Edits to a minibinder against a class I SAM-dependent methyltransferase

The starting design is a helical, 69-residue minibinder that rests mainly by its third helix against a class I SAM-dependent methyltransferase from a Planctomycetota bacterium. All structures and binding effects here are predicted, and none is measured.

Target: MAEGDRERWNAKHEAAWNRSPEPPDDFVLRSLARFPDPHGASALDLACGAGRHALDLARRGYLVEAWDVSPVALELLRKRATAKGLLLATRELDLATGAPLDFRRKPFQLVIAVDFLERALFADFQKLVAPGGHLVFATFTVDRPGDQPSERYCLARGELAAGLPGFETLATREADGRAGLFARRSA

Starting design: SPYEEFSREFLEEADRKGSVDKARVSAVIEEVYDDPEEENPIALIAILYLIKDGEFKIAKKAYRKLVAQ

The two are predicted to dock like this:
Amino acid sequence: MAEGDRERWNAKHEAAWNRSPEPPDDFVLRSLARFPDPHGASALDLACGAGRHALDLARRGYLVEAWDVSPVALELLRKRATAKGLLLATRELDLATGAPLDFRRKPFQLVIAVDFLERALFADFQKLVAPGGHLVFATFTVDRPGDQPSERYCLARGELAAGLPGFETLATREADGRAGLFARRSA
Amino acid sequence: SPYEEFSREFLEEADRKGSVDKARVSAVIEEVYDDPEEENPIALIAILYLIKDGEFKIAKKAYRKLVAQ
Repeated sequence: MAEGDRERWNAKHEAAWNRSPEPPDDFVLRSLARFPDPHGASALDLACGAGRHALDLARRGYLVEAWDVSPVALELLRKRATAKGLLLATRELDLATGAPLDFRRKPFQLVIAVDFLERALFADFQKLVAPGGHLVFATFTVDRPGDQPSERYCLARGELAAGLPGFETLATREADGRAGLFARRSA
Repeated sequence: SPYEEFSREFLEEADRKGSVDKARVSAVIEEVYDDPEEENPIALIAILYLIKDGEFKIAKKAYRKLVAQ
């Protein structure tokens, strides 16, 4: 990439960062209300993108790690965190390989996965969430308004109703073209 | 933690030279990610990224808080 193209690209990202970021997902906020004091619990924002959840979790007092495939998104997230006086760790990982994750990270007490669907990772949720820890997973269903994201990236109707293997379902919701699962990892 | 020692060394390098060896910082970041024995990986990785990104004053403040517990 030519130096001038990198500078223009960086300026574009800074302008995007200065726009009002999206608020945290509503199902995530409802689920987090069950934990008013994180006590420094470890949390993962999986496929974090611009990091709306990572920033919110860090503000709440979680020890936050944020994973995404885009080094650009992660750099922007780190700049946003620094500007707000928040500490968080980032990791560049391709989460859409179709293969199980190859990592040696200690499990997290809370994992957030929003607007990202890779069914091959369902087995990895058990590895990512510590025993007794929690998962909040929410994304689009085939009933989403319009035609984005493509159906291949959407949950089927009712797909989360039975929960996920290795997790005790604490709450589900399906409405308005979205579904969410709040669950605790079995011991 | 050896990673606290590496972080201190990087901050001393920054004081002396005004910069750090970013490739070496990146290698240490990967070591922290791969070490299941590290008790505070999130804080350490955050500090190392501040160092890599040239935010030395903020990194020093975070480092002092980490080691003081």

Along the binder's helix 3, I42 lies against target L63 and V64, I45 against target A89, and A46 against target L87 and L88. Binder Y49 touches target R78, which forms a salt bridge with binder D53. In helix 2, Y33 hydrogen bonds to the backbone of target T90 and R91, and D34 pairs with that arginine. Each mutant is built on and compared with the best design so far, called the template.

1. Binder E30, in helix 2, has no stable contact with the target. True or false: E30Y strengthens binding? False; predicted binding gets much weaker, and the mutant has no reliable placement on the target. Losing a negative charge near target R91 may matter, but the contacts do not establish a cause.

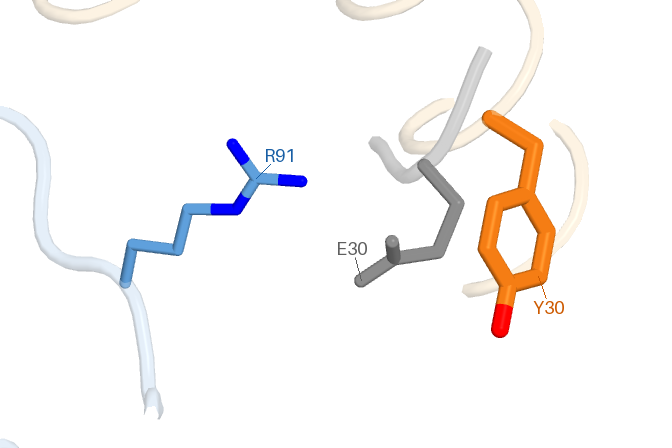
E30Y overlaid on the template's pose near target R91, with the old side chain gray, the new one orange and the target residue blue. Only one of the repeated predictions is pictured each time, with dashes for its possible hydrogen bonds; a bond that most other predictions lack is treated as absent in the text.

2. Binder F56, in helix 4, also lacks a stable target contact. Does the F56Y mutant bind more tightly or more loosely than the template? Much more tightly, by prediction, and it becomes the template. The tyrosine adds a hydroxyl but makes no lasting contact either, so the interface does not explain the gain.

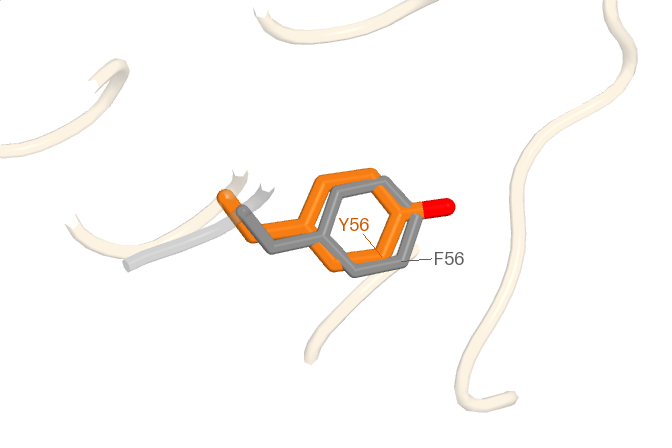
F56Y, with no target residue close enough to draw.

3. Binder L50, in helix 3, grazes target T82 and L87. If the binder carried L50F, would binding get stronger? No, it is predicted to weaken instead. The phenylalanine grazes only T82. Binder E30 gains a salt bridge to target R91 and binder I42 reaches target L88, but binder P41 and A46 lose target R105 and L88, respectively. The larger ring may shift how the helix sits.

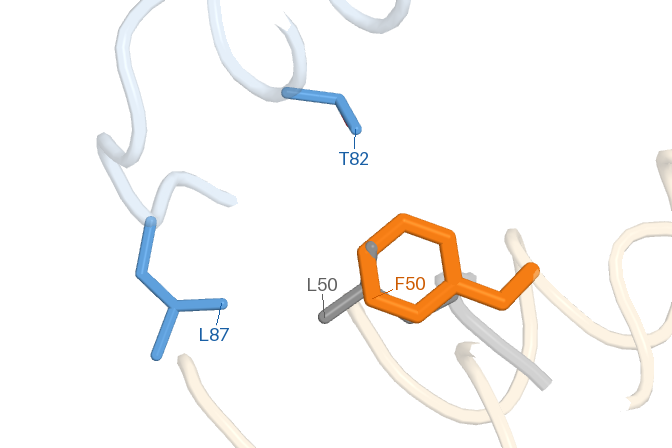
L50F beside target T82 and L87.

4. Binder Y33 bonds to the target's T90 backbone and touches its R91, binder A46 meets target L88, and binder E55, in a loop, brushes target T82. So if I introduce Y33W+A46G+E55Y, does binding go down? Yes, predicted binding drops sharply. W33 spreads over target E65, A89, R91 and R105 without the hydrogen bond, Y55 rests on target T82, and G46 only skims target L87 and L88. Glycine may cost both packing and helix stability, though its effect is not isolated.

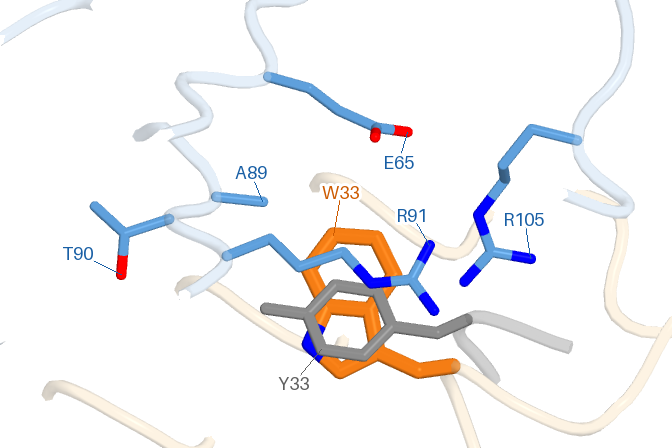
Y33W among target E65, A89, T90, R91 and R105.

5. Binder loop residue E38 has no stable contact, while in helix 3 P41 lies against target R105 and L50 grazes target T82 and L87. True or false: E38D+P41M+L50N strengthens binding? False; predicted binding gets far weaker, with no dependable bound arrangement. Removing a proline from the start of the helix or placing polar asparagine near a target leucine could each contribute.

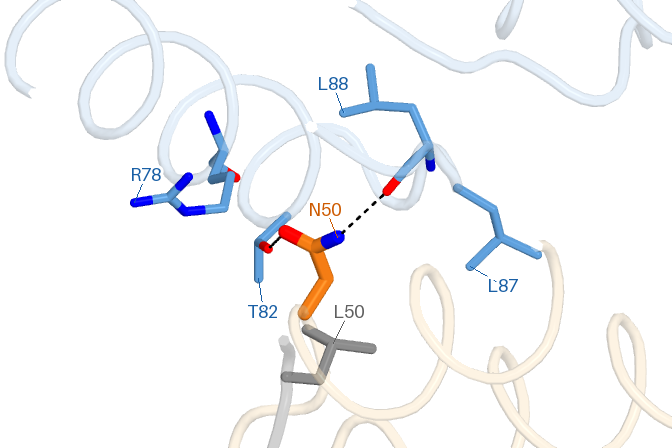
L50N with target R78, T82, L87 and L88.

6. In the binder's helix 3, A43 has no stable contact, Y49 leans on target R78, and L50 brushes target T82 and L87. Would you tell me whether A43P+Y49Q+L50A binds more tightly or more loosely? Far more tightly in the prediction, and this mutant, which retains F56Y, becomes the template. P43 meets target L63 and A50 meets target L87. Q49 keeps target R78 and adds packing and hydrogen bonds with target T90, including its backbone. Binder A46 also gains target A89, and binder I58 gains target T82 and G85. Smaller side chains at 49 and 50 may let the helix settle closer, but no single edit can take the credit.

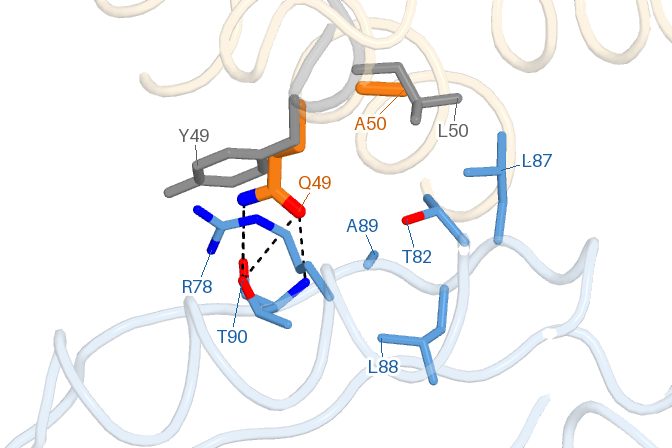
Y49Q+L50A with target R78, T82, L87, L88, A89 and T90.

7. Binder V32, in helix 2, grazes target R105, binder I45 rests on target A89, and binder Q49 engages target R78 and T90. If the binder carried V32Q+I45K+Q49G, would binding get stronger? No, it is expected to weaken greatly. Q32 has no stable contact. K45 keeps A89 and forms a salt bridge with target E65, but sits near the positive target R105. G49 only skims R78, and binder Y33 also loses T90. Charge repulsion and the lost hydrogen bonds plausibly outweigh the new salt bridge.

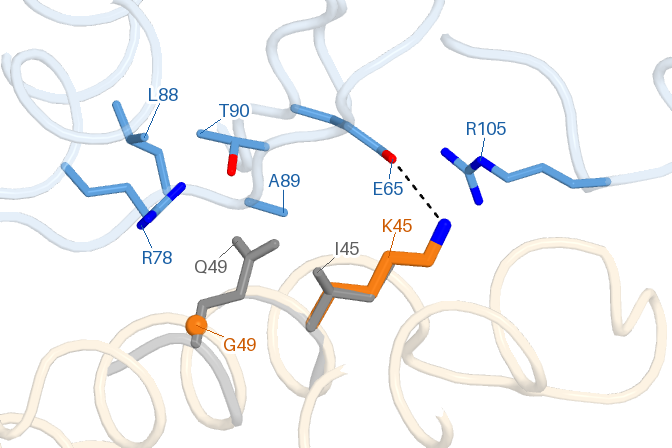
I45K+Q49G with target E65, R78, A89, T90 and R105.

8. Binder loop residue E39 bonds through its backbone to target K106. In helix 4, I58 covers target T82, G85 and L87, and A62 brushes that leucine. So if I introduce E39Q+I58L+A62K, does binding go down? No, predicted binding holds steady, and the template stays. Q39 only grazes K106, L58 keeps the same partners, and K62 bonds to the target's G85 backbone and lies against its L87. The gains and losses may cancel.

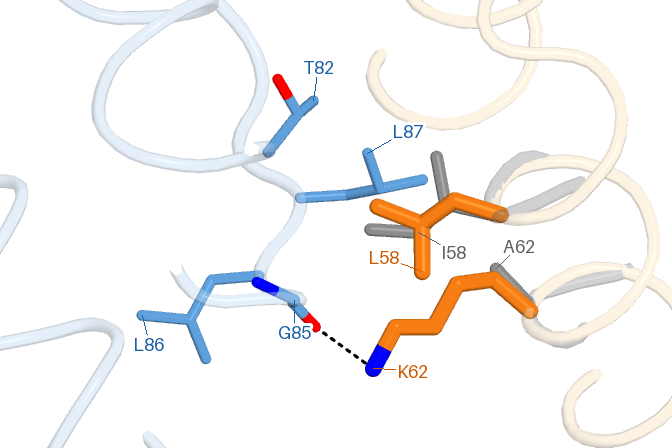
I58L+A62K beside target T82, G85, L86 and L87.

9. Binder A46 fits against target L87, L88 and A89, its neighbor I47 grazes target L87, and binder I58 covers target T82, G85 and L87. True or false: A46F+I47V+I58M strengthens binding? False; computed binding gets much weaker. F46 retains only L87, V47 has no stable contact, and M58 just brushes T82. Binder I42 also loses target S42 and F108. A ring in alanine's snug position may pry the helix away, though the other edits could share the blame.

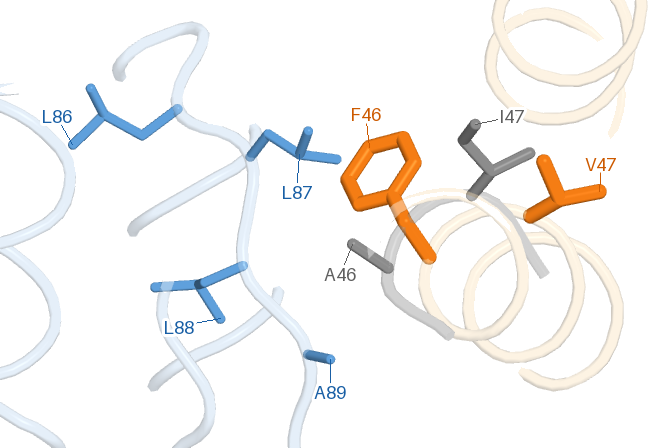
A46F+I47V beside target L86, L87, L88 and A89.

10. Binder I42, early in helix 3, nestles among target S42, L63, V64, E65 and F108. Does I42L bind more tightly or more loosely than the template? Much more loosely, the prediction says. Leucine keeps all those partners but S42. Farther away, binder D34 loses its salt bridge with target R91, and binder Y33 and A46 lose packing with target T90 and A89, respectively. The two side chains are equal in size, so isoleucine's branching near the backbone probably matters for seating the helix.

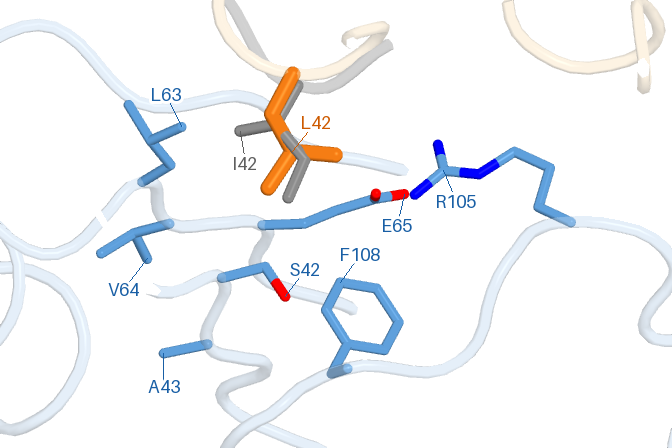
I42L among target S42, L63, V64, E65 and F108.

11. Binder E55, in the loop before helix 4, rests on target T82. If the binder carried E55N, would binding get stronger? No, it is predicted to stay about the same, and the edit is not kept. Asparagine touches T82 only lightly, suggesting that neither the charge nor this contact contributes much.

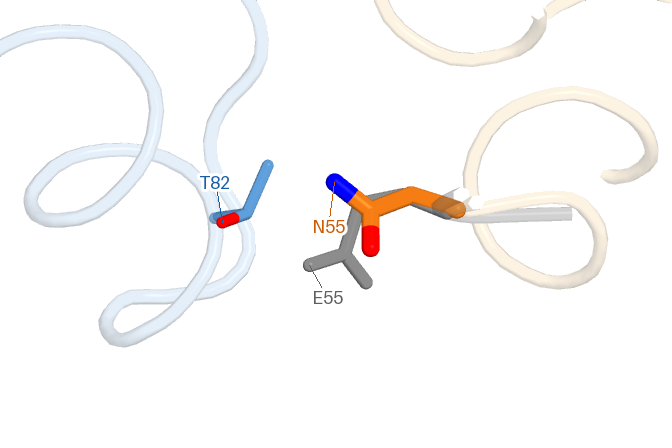
E55N beside target T82.

12. Binder Y33 bonds to the target's T90 backbone and lies over its T90 and R91, binder D34 pairs with that arginine, and binder A46 meets target L87, L88 and A89. So if I introduce Y33N+D34W+A46D, does binding go down? Yes, modelled binding falls steeply, and no trustworthy placement emerges. Likely causes include removing the salt bridge and pressing a charge against a nonpolar patch, but they cannot be separated.

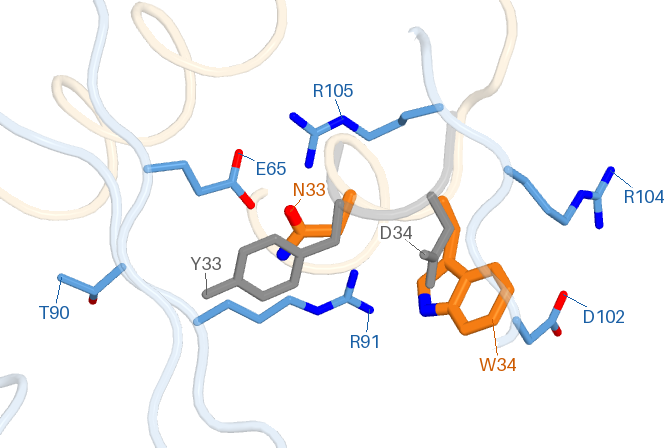
Y33N+D34W overlaid on the template's pose near target E65, T90, R91 and R105.

13. Binder Y33 touches target T90 and R91 and bonds to the backbone of the former. True or false: Y33M strengthens binding? False; predicted binding is essentially unchanged, and the template stands. Methionine keeps R91, gives up T90, and bonds through its own backbone to target R105. The aromatic ring and hydroxyl appear replaceable by a flexible nonpolar side chain.

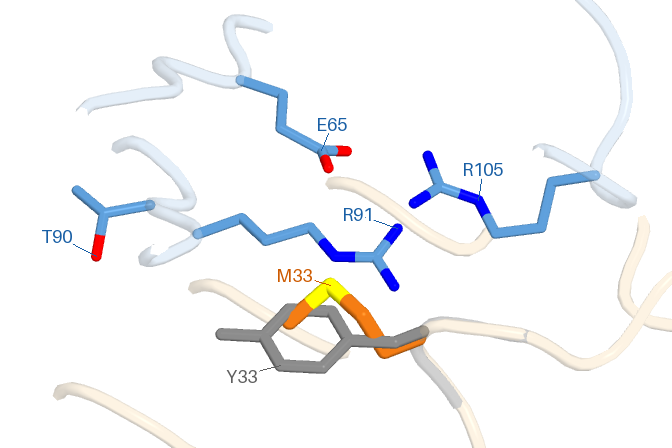
Y33M with target E65, T90, R91 and R105.

14. Binder E39 makes a backbone bond to target K106, binder Q49 touches target R78 and bonds to target T90, and binder E55 meets target T82. Could you tell me whether E39K+Q49V+E55L binds more tightly or more loosely? Far more loosely, as computed, with no reliable docking arrangement. Valine is short, lacks hydrogen-bonding groups on its side chain and suits helices poorly, while lysine may be repelled by target K106. Either could contribute.

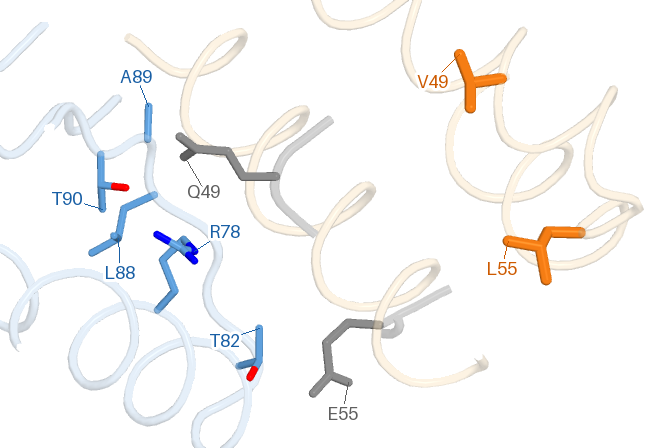
Q49V+E55L overlaid on the template's pose near target R78, T82 and T90.

15. Binder V32 grazes target R105, binder Y33 engages target T90 and R91, and binder E55 rests on target T82. If the binder carried V32I+Y33L+E55D, would binding get stronger? No, it is expected to stay about level, so the template remains. I32 still grazes R105, L33 keeps only R91, and D55 keeps T82 while adding a salt bridge to target K79. Binder D53 gains a backbone bond to K79 but nears the negative target E75, and binder A50 loses target L87. These changes may offset one another.

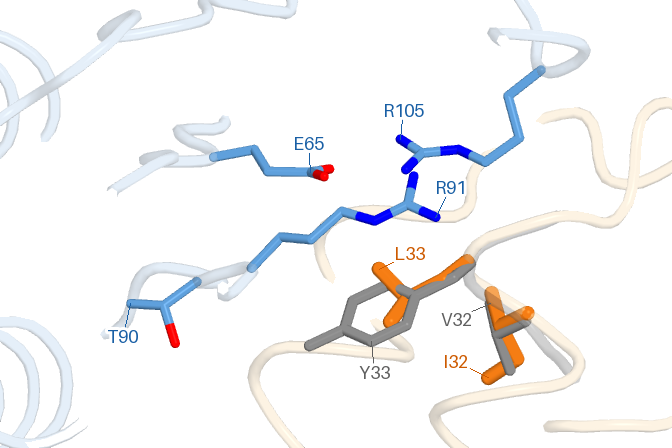
V32I+Y33L with target E65, T90, R91 and R105.

16. Binder Q49 lies against target R78 and T90 and hydrogen bonds to the latter. So if I introduce Q49L, does binding go down? No, it holds steady in the prediction, and glutamine is retained. Leucine contacts target R78, A89 and T90 without hydrogen bonds, while binder A46 loses target A89 and binder E55 loses target T82. Nonpolar packing seems able to stand in for glutamine's bonds.

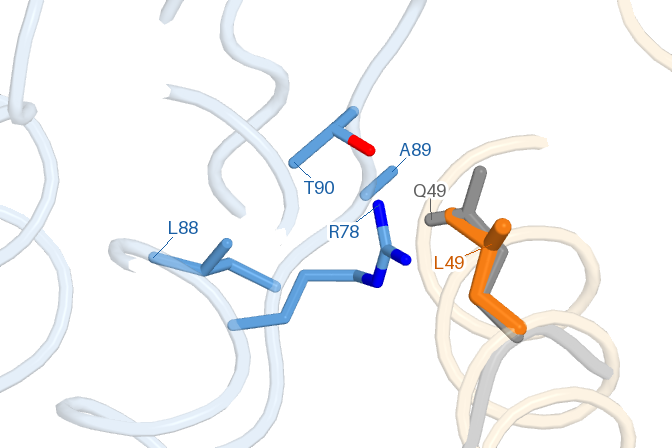
Q49L beside target R78, L88, A89 and T90.

17. Binder V32 only brushes target R105. True or false: V32I alone strengthens binding? False; computed binding is about the same, and the edit is not carried forward. Isoleucine touches R105 just as lightly, so its extra carbon apparently finds little to grip.

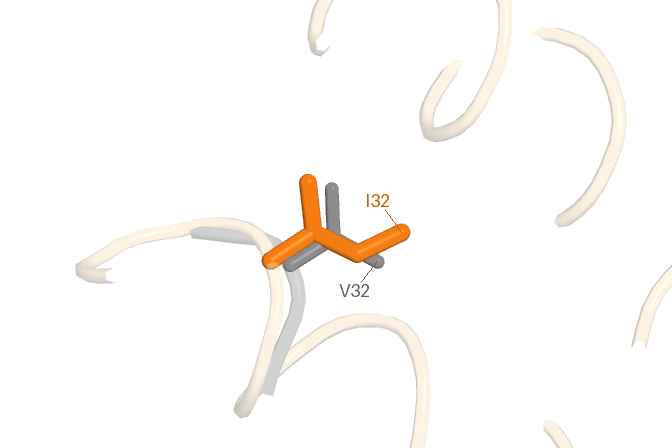
V32I, with no target residue near enough to draw.

18. Along the binder's helix 3, A46 meets target L87, L88 and A89, Q49 engages target R78 and T90, and A50 rests on target L87. Does A46L+Q49M+A50T bind more tightly or more loosely than the template? Much more loosely, by prediction, and its position on the target is uncertain. Since position 49 tolerates leucine, added bulk at the two alanines is the likelier cause, though no edit is isolated.

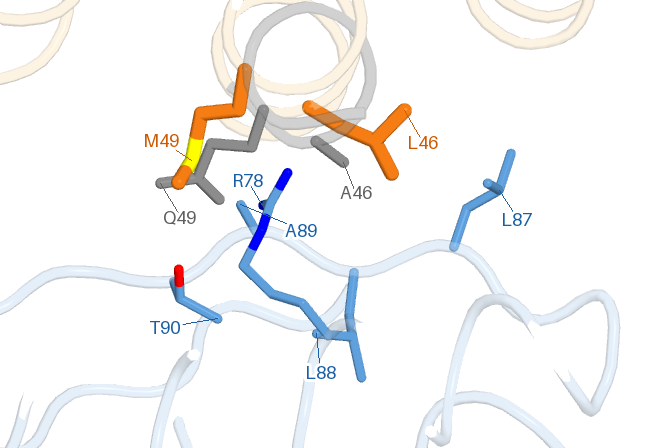
A46L+Q49M with target R78, L87, L88, A89 and T90.

The best design overall is mutant 6, which carries A43P+Y49Q+L50A+F56Y. It is predicted to bind far better than the starting design, with a confidently modelled interface.

Final design: SPYEEFSREFLEEADRKGSVDKARVSAVIEEVYDDPEEENPIPLIAILQAIKDGEYKIAKKAYRKLVAQ

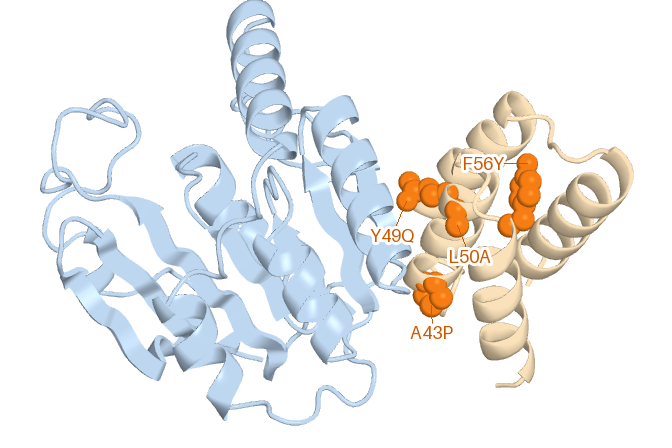
The final complex, with the target pale blue, the binder pale orange and the side chains that differ from the start as orange spheres.

The predictions favor a binder whose helix 3 lies close against the target's L87 to T90 stretch. They favor isoleucine at binder position 42, where even leucine is costly, and glutamine or leucine at 49 to span target R78 and T90. Alanine looks best at 46 and 50, although that evidence comes mostly from combined edits. Proline at 43, against target L63, belongs to the same favorable combination as Q49 and A50, and tyrosine at 56 helps for reasons the contacts do not show.

Around this core, the favored design keeps salt bridges from binder D34 and D53 to target R91 and R78, and nonpolar side chains at binder positions 45 and 58. Position 33 accepts tyrosine, methionine or leucine against target R91, and 55 accepts glutamate, asparagine or aspartate. The predictions argue against tyrosine at 30 and phenylalanine at 50. Less certainly, they also argue against glycine, bulk or charge at 46, lysine at 45, and glycine or valine at 49.